Designing a minibinder against a Flavobacteriaceae CHRD domain-containing protein

The surface this binder covers is made mostly of loops, with a short stretch of helix and part of a strand, and it mixes hydrophobic, amide and acidic side chains. It belongs to a CHRD domain-containing protein from Flavobacteriaceae, and the sequence here may be just one domain. Every structure and binding outcome below is computed rather than measured.

Target sequence: MKKAPFLVIAVVFALITSCKKDDVSSVILQSTEYRLQAVGPNGITGTVTFTEDSDGKTEVLVELDDGSSVAVHPAYIRFNTAEEGGAIALTLNPCECKVSTTTVSKLDVGTSISYEGLLQLDGHVSIHNTPEDYTVISAANIGVNAN

Starting binder, 81 residues: DHESREEYEREIIKALIKIIELLEELKRVAERGGSLEERRKIIKKIQKQARKARKAAKKLGLAEAGQEISIATFIIIMEIQ

The predicted pose of the binder on its target:
Amino acid sequence: MKKAPFLVIAVVFALITSCKKDDVSSVILQSTEYRLQAVGPNGITGTVTFTEDSDGKTEVLVELDDGSSVAVHPAYIRFNTAEEGGAIALTLNPCECKVSTTTVSKLDVGTSISYEGLLQLDGHVSIHNTPEDYTVISAANIGVNAN
Amino acid sequence: DHESREEYEREIIKALIKIIELLEELKRVAERGGSLEERRKIIKKIQKQARKARKAAKKLGLAEAGQEISIATFIIIMEIQ
């Protein structure tokens, strides 16, 4: 293993950060994880992760622990608790191959929403069985409902 | 039962008044560049009042109206920030 390349990379990072930083705090990546609970007889568990990116948007990653690799599961962030159910706040990419990644900056109605806004939402994530059968199979309370 | 309905109605009105007052406070804090922590505290209070209004509305058979109150309140919070 060559030591010189690692030392050069470390020095370059140090110089870049020291040269530019009154505003080091302007981009602090944050991440929050929620556990998806199985719902109903076809229920699946998993995780939902919100990650703040450097563009001021939020990456929403859904990972299902189980289920078919070929199934397509519609996914949403909705208002209210999972028990209450609620209107769609924003549409996520459907889960395919047990994974969904969505870049979020706005609610479906067009209102801007940040990572902090998602943590303030009275809402939940819902995962549905198929595009033809919208029975909820997995859900996680998020935002103010998680705590 | 009749007394219970009037109580829920008063609870909704009280919650809405508090939401308006807290939204005005949030706007003032946002305008003067208040910290994230200050804004989070106010928003938490607003969301608590919105949930109270939504639950009271549900008891009156007005669950849809209660949900609309909560949604509108949240949209206003996002727009102030």
């Amino acid at each position: 293993m060559k030591k010189a390349p690692f030392l050069v990379i470390a020095v370059v990072f140090a110089l870049i950060t020291s040269c530019k930083k009154d505003d080091v705090s302007s981009v602090i990546l944050q991440s929050t994880e929620y556990r998806l609970q199985a719902v109903g007889p076809n229920g699946i568990t998993g995780t939902v992760t919100f990650t703040e990116d450097s563009d001021g948007k939020t990456e929403v990653l859904v990972e299902l622990d189980d289920g078919s690799s070929v199934a397509v599961h519609p996914a949403y962030i909705r208002f209210n608790t999972a028990e209450e159910g609620g209107a769609i706040a924003l549409t996520l990419n459907p889960c395919e191959c047990k994974v969904s990644t969505t870049t979020v900056s706005k609610l479906d109605v067009g209102t801007s929403i940040s990572y902090e806004g998602l943590l303030q939402l009275d809402g939940h994530v819902s995962i549905h069985n198929t595009p033809e059968d919208y029975t909820v199979i997995s859900a996680a309370n998020i935002g103010v409902n998680a705590n | 039962d009749h007394e219970s309905r009037e109580e829920y109605e008063r609870e909704i009105i009280k919650a809405l008044i508090k939401i308006i007052e807290l939204l005005e406070e949030l706007k003032r804090v946002a305008e003067r560049g208040g910290s994230l922590e200050e804004r989070r505290k106010i928003i938490k209070k607003i969301q608590k009042q919105a949930r109270k209004a939504r639950k009271a509305a549900k008891k009156l058979g007005l669950a849809e109206a209660g949900q609309e109150i909560s949604i509108a309140t949240f949209i206003i919070i996002m727009e102030i920030q």

The binder meets the target with its second and third helices. Each mutant is compared with the parent sequence, meaning the best design up to that point, and substitutions carry forward only where stated.

1. What is the expected effect of F74N with I77R on binding? Prediction: They greatly diminish it. In the parent sequence, F74 on helix 3 nestles against target L107, I113, Q120 and L121, while binder I77 only grazes Q120. The mutant cannot be placed reliably on the target. Stripping the ring from a largely hydrophobic patch is a plausible cause, but the arginine may share the blame.

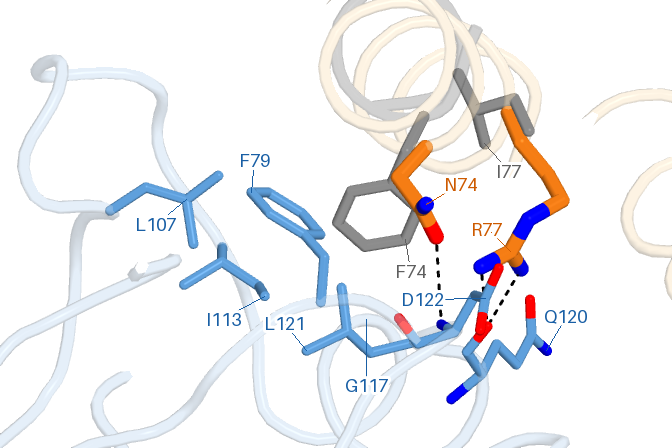
F74N and I77R near target L107, I113, Q120 and L121, with old side chains gray, new ones orange and target residues blue. In every panel, a dashed line is a polar contact in that particular model; only those that persist from model to model count as bonds in the text.

2. Is the mutant with L36K and I77Q a poorer binder than the parent sequence? Prediction: Yes, a far poorer one. On helix 2, position 36 trades packing against target E116 for a salt bridge to it, while position 77 still just brushes target Q120. Exposed salt bridges often gain little over contact with water, though these contacts do not explain so large a loss.

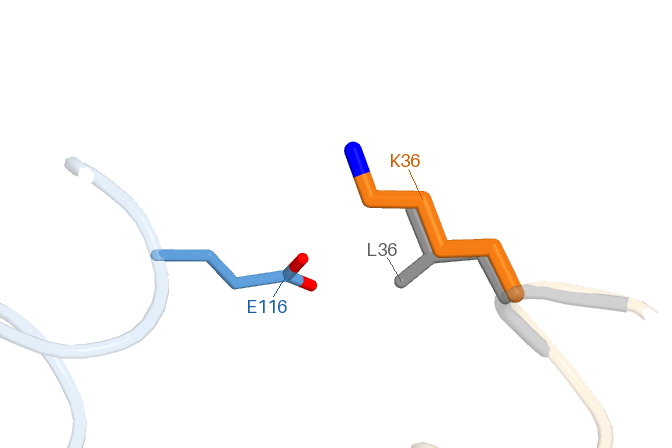
L36K beside target E116, with the old binder overlaid on the new pose.

3. How does binding shift, if at all, with M78R? Prediction: It shifts sharply downward. M78 on helix 3 lies against target I113 and G117, whereas arginine meets T111 and hydrogen-bonds to Q120. Binder L36 also loses target E116, and binder F74 loses target L107. A charged group seems ill suited to the nonpolar spot that methionine covers.

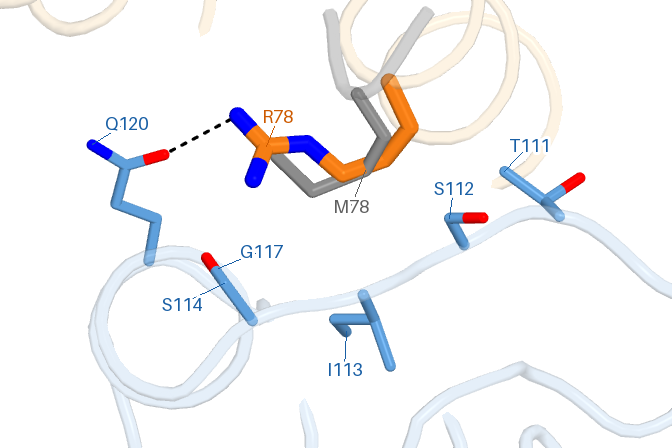
M78R among target T111, I113, G117 and Q120.

4. What should E68I with F74Q do to binding? Prediction: They diminish it. Position 68 on helix 3 has no lasting target contact in either form. Q74 leaves the ring's partners for target F79 and D122, hydrogen-bonding to the D122 backbone. Binder M78 exchanges target G117 for L107, and binder E79 bonds to target T111. The new contacts apparently fall short of replacing the ring, although E68I may also contribute.

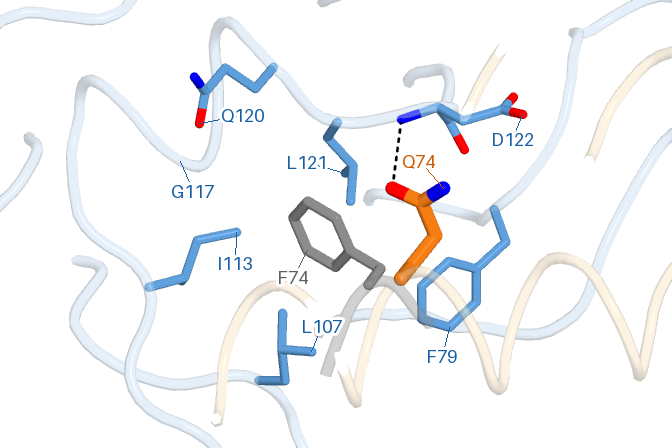
F74Q with target F79, L107, I113, L121 and D122.

5. Is the S4N mutant a poorer binder than the parent sequence? Prediction: No, a roughly equivalent one. Position 4 lies on helix 1, where neither serine nor asparagine keeps hold of the target, so the exchange probably leaves the interface undisturbed. The parent sequence keeps S4.

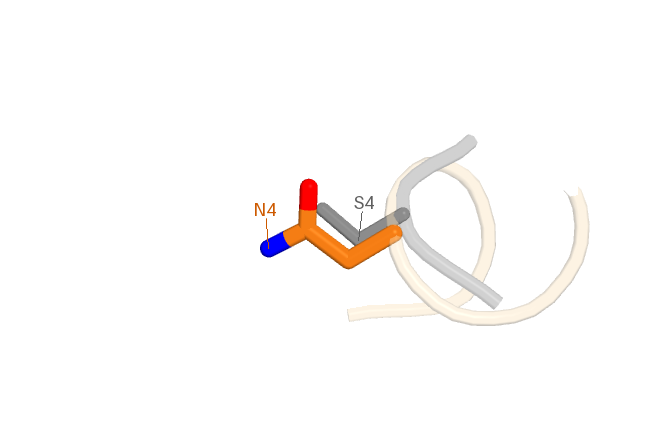
S4N, with no target residue near enough to draw.

6. Which way, if either, does binding move with F74I? Prediction: It moves steeply downward. Of the ring's target partners, isoleucine keeps only L121. The binder shifts, and its L36 parts from target E116. Hydrophobicity alone seems insufficient here, since a short, branched side chain cannot span the patch as a flat ring does.

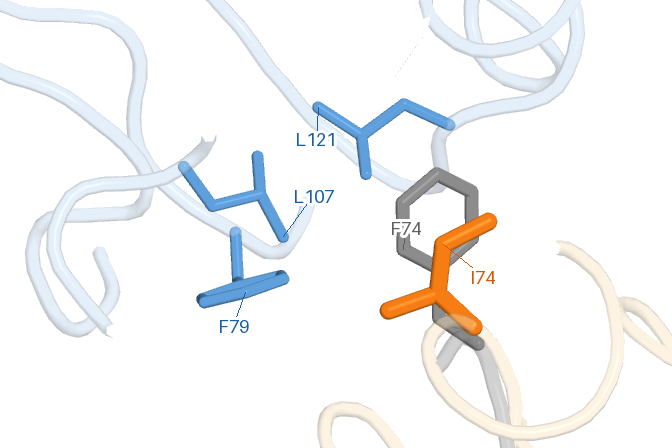
F74I near target F79, L107 and L121, with the old binder overlaid on the new pose.

7. What effect is Q67N expected to have? Prediction: It enhances binding, and N67 joins the parent sequence. Both amides hydrogen-bond from helix 3 to target N80, so the contacts alone do not explain the gain. Asparagine is one methylene shorter and may give up less freedom in making the bond.

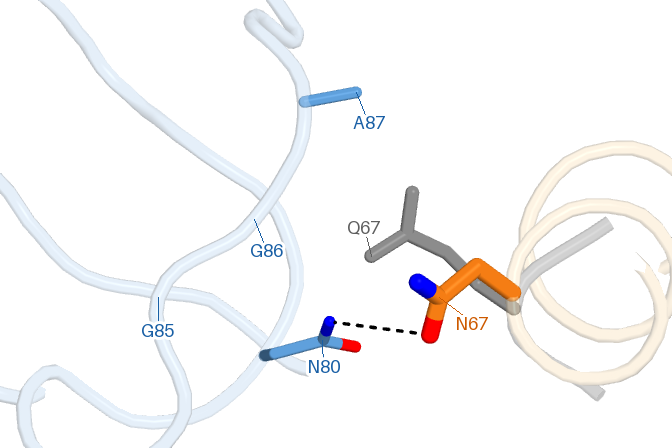
Q67N beside target N80, G85, G86 and A87.

8. Does the F74N mutant bind less well than this new parent sequence? Prediction: Yes, less well. Asparagine retains target L121, touches F79 and bonds to the D122 backbone, but gives up L107 and I113. That backbone bond, also made by glutamine, may explain why an amide can cost less here than isoleucine while still falling short of phenylalanine.

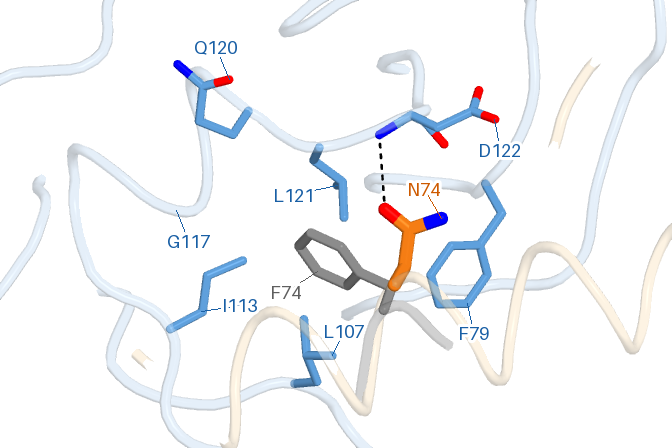
F74N among target F79, L107, I113, L121 and D122.

9. How does binding respond, if at all, to R54L with Q81S? Prediction: It falls a long way. R54 on helix 2 rests against and hydrogen-bonds to target N80, and forms salt bridges with E84 and D122. Binder Q81, at the chain's end, has no stable contact in this parent sequence. No trustworthy arrangement emerges for the mutant. Losing the charge is the likelier cause, but the substitutions are not separated.

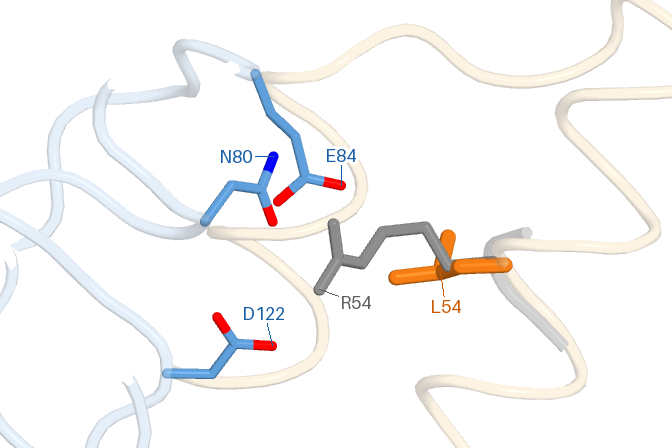
R54L near target N80, E84 and D122, with the mutant overlaid on the earlier design's pose.

10. What is the expected effect of L36M with I43L? Prediction: They enhance binding, and both enter the parent sequence. Position 36 moves from target E116 to Q120, which position 43, also on helix 2, continues to touch. As the binder resettles, its R40 swaps a salt bridge with target E116 for backbone hydrogen bonds to L119 and G143. Binder Q47 drops its bond to the target Q120 backbone and leans on D122, while binder M78 leaves target I113. The gain may come from this new seating as a whole.

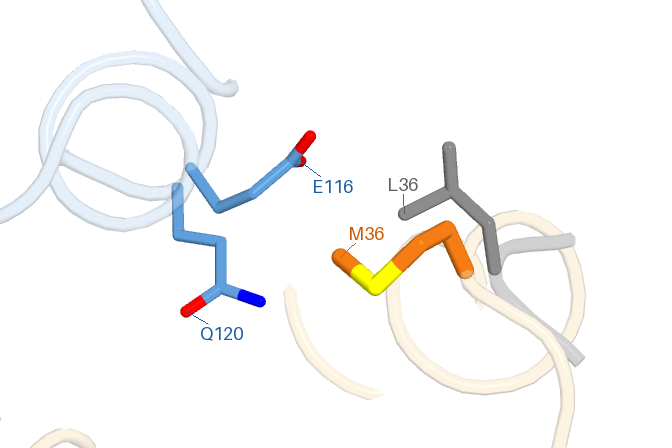
L36M with target E116 and Q120, the old binder overlaid on the new pose.

11. Is the I71V mutant a weaker binder than the parent sequence? Prediction: No, about the same. Both side chains sit against target F79 from helix 3, suggesting that isoleucine's extra carbon adds little. I71 stays.

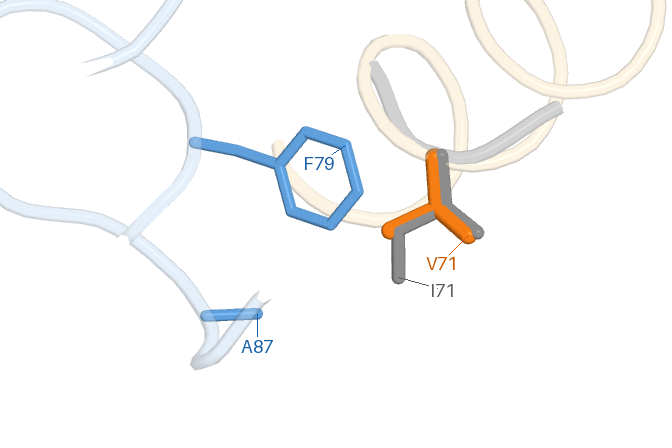
I71V beside target F79 and A87.

12. How does binding shift, if at all, with K44R? Prediction: It shifts far downward. K44 on helix 2 hydrogen-bonds to the backbone of target N147, but arginine finds no lasting partner. The binder moves, and its R51 loses a salt bridge to target E84. The charge is unchanged, so lysine's reach and compact tip probably matter.

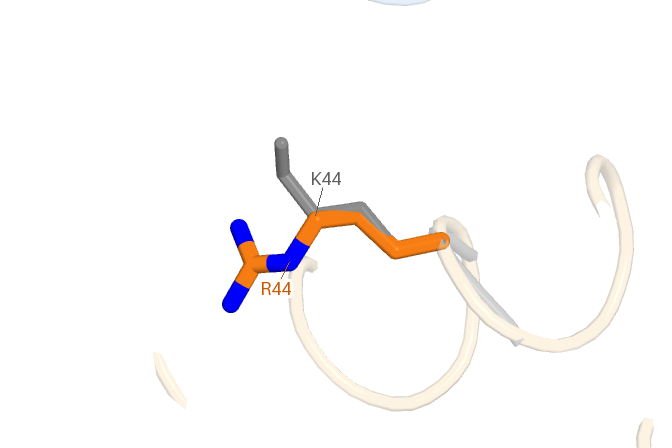
K44R with the old binder overlaid on the new pose and no target residue near enough to draw.

13. What should M36L do to binding? Prediction: It diminishes it. Methionine rests on target Q120, whereas the restored leucine only skims E116. Because binder L43 remains, this mutant isolates a benefit of M36, perhaps owed to its longer, unbranched side chain.

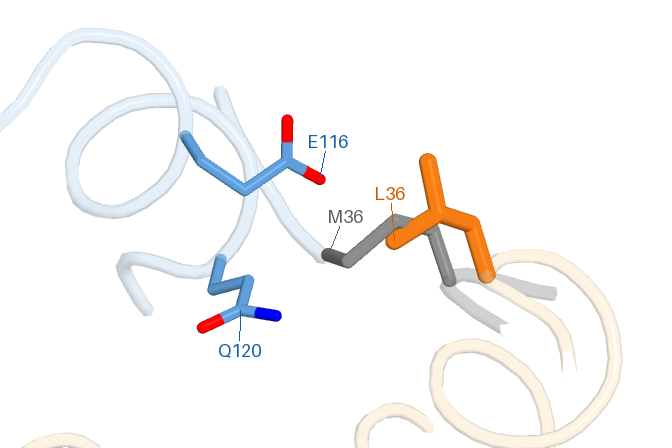
M36L near target E116 and Q120.

14. Is the R54K mutant a poorer binder than the parent sequence? Prediction: Yes, much poorer. Lysine keeps the bonds to target N80 and D122 but loses E84. The binder shifts, with its M36 leaving target Q120 and its R40 abandoning the target L119 and G143 backbone for E116. Arginine's broad guanidinium group seems able to link partners that lysine cannot hold at once.

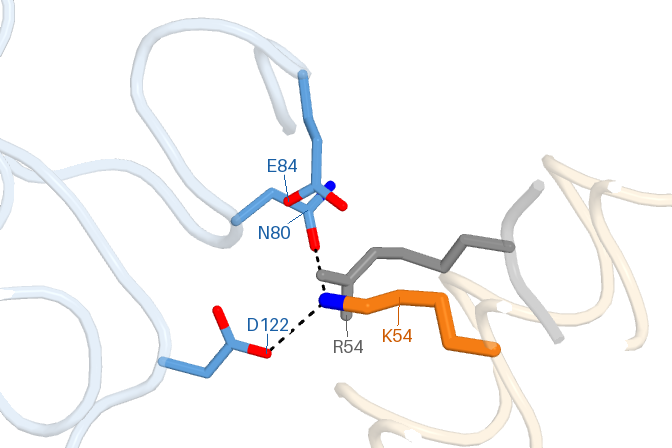
R54K with target N80, E84 and D122.

15. Which way, if either, does binding move with I71V and F74N? Prediction: Sharply downward. V71 still touches target F79, as does N74, but the ring's contacts with L107, I113 and L121 vanish. Binder S70 also loses target F79. New contacts from binder R39 to target E116 and binder M78 to target I113 apparently cannot compensate. The single mutants point to F74N, though the pairing may deepen the loss.

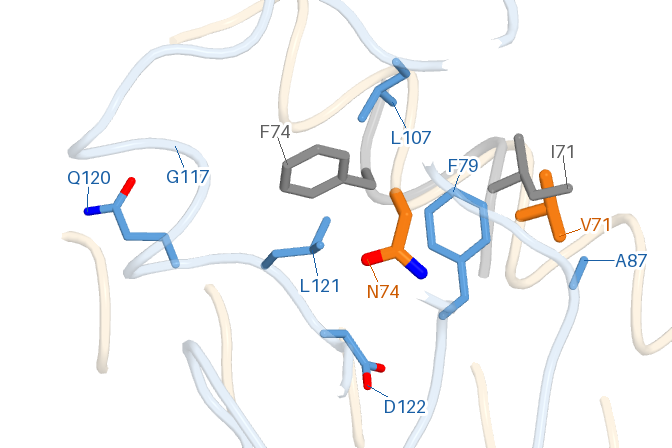
I71V and F74N near target F79, A87, L107 and L121.

16. What effect are Q47I and Q81M expected to have? Prediction: They greatly diminish binding. Q47 on helix 2 lies against target D122 and V144 and hydrogen-bonds to N145, while isoleucine touches Q120 instead. Binder Q81 bonds to target Q120 in this parent sequence, and methionine holds nothing steadily. The binder shifts, losing its M36 contact and the R40 bonds to target L119 and G143. Either lost amide could be responsible.

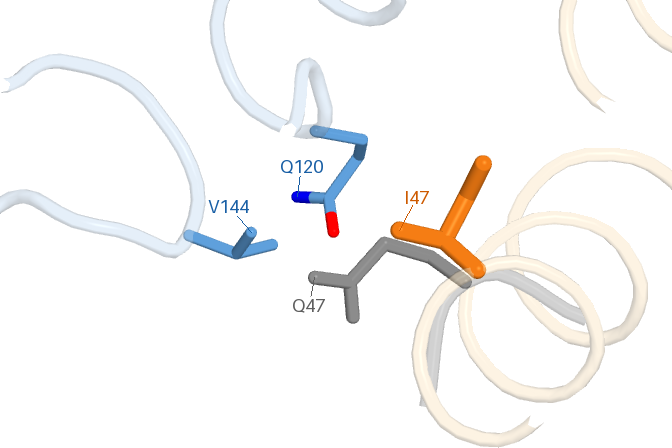
Q47I near target Q120 and V144, with the old binder overlaid on the new pose.

17. Does the K44Q mutant bind less well than the parent sequence? Prediction: Yes, less well. Glutamine loses the backbone bond to target N147 and merely brushes V144, while binder R40 lets go of target L119. Arginine also misses N147, which supports the idea that lysine fits this site particularly well.

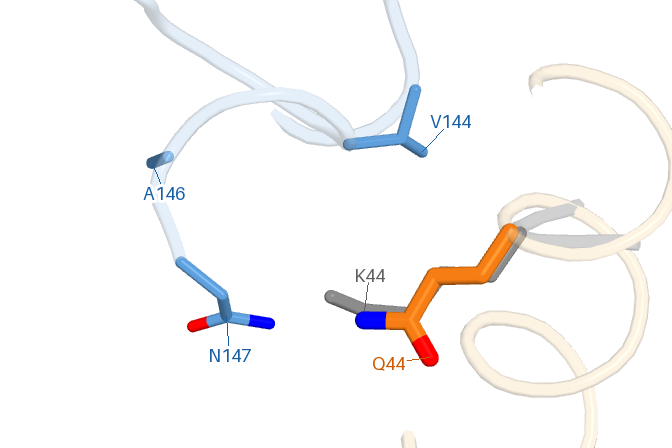
K44Q beside target V144, A146 and N147.

18. How does binding change, if at all, with R51K and F74N? Prediction: It drops steeply. On helix 2, K51 still touches target E84 but lacks arginine's salt bridges to E83 and E84. Binder N74 keeps target F79 and L121 and bonds to the D122 backbone, but loses L107 and I113. Weakening both the charged and hydrophobic contacts may compound the damage, though R51K is not tested alone.

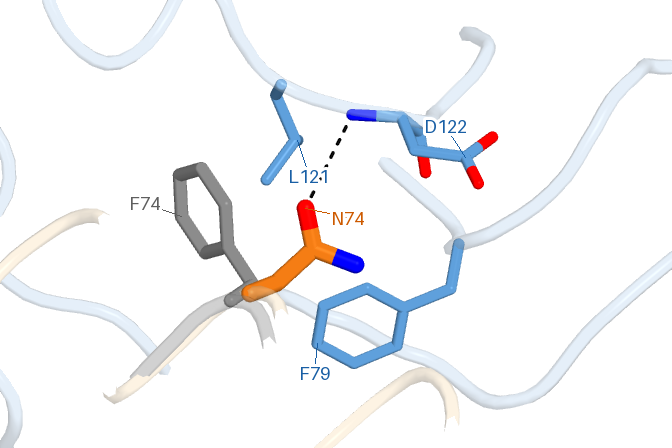
F74N near target F79, L121 and D122, with the old binder overlaid on the new pose.

The best design overall carries L36M, I43L and Q67N. It is predicted to bind far better than the starting binder, with a confidently modelled interface.

Final binder: DHESREEYEREIIKALIKIIELLEELKRVAERGGSMEERRKILKKIQKQARKARKAAKKLGLAEAGNEISIATFIIIMEIQ

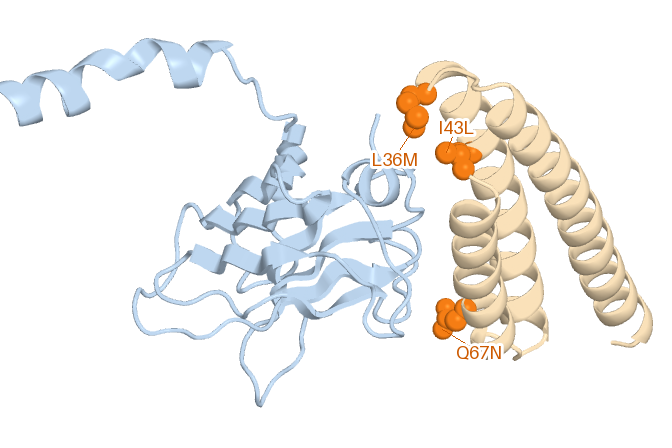
The final complex, with the target pale blue, the binder pale orange and the L36M, I43L and Q67N side chains as orange spheres.

On binder helix 3, the predictions favor an aromatic F74 spanning target F79, L107, I113 and L121, a nonpolar M78 beside it, and the short amide of N67 at target N80. Binder position 71 accepts isoleucine or valine. On helix 2, they favor R54 linking target N80, E84 and D122, K44 reaching the target N147 backbone, and a flexible M36 alongside L43 at target Q120. Binder R40 bonding to the target backbone, Q47 at target N145 and R51 at target E83 and E84 complete the modelled helix 2 face, though none is tested alone.

The predictions argue against polar or short, branched replacements for F74, arginine at position 78, and treating lysine and arginine as interchangeable at positions 44 and 54. On this surface, reach and shape appear to count as much as charge or hydrophobicity.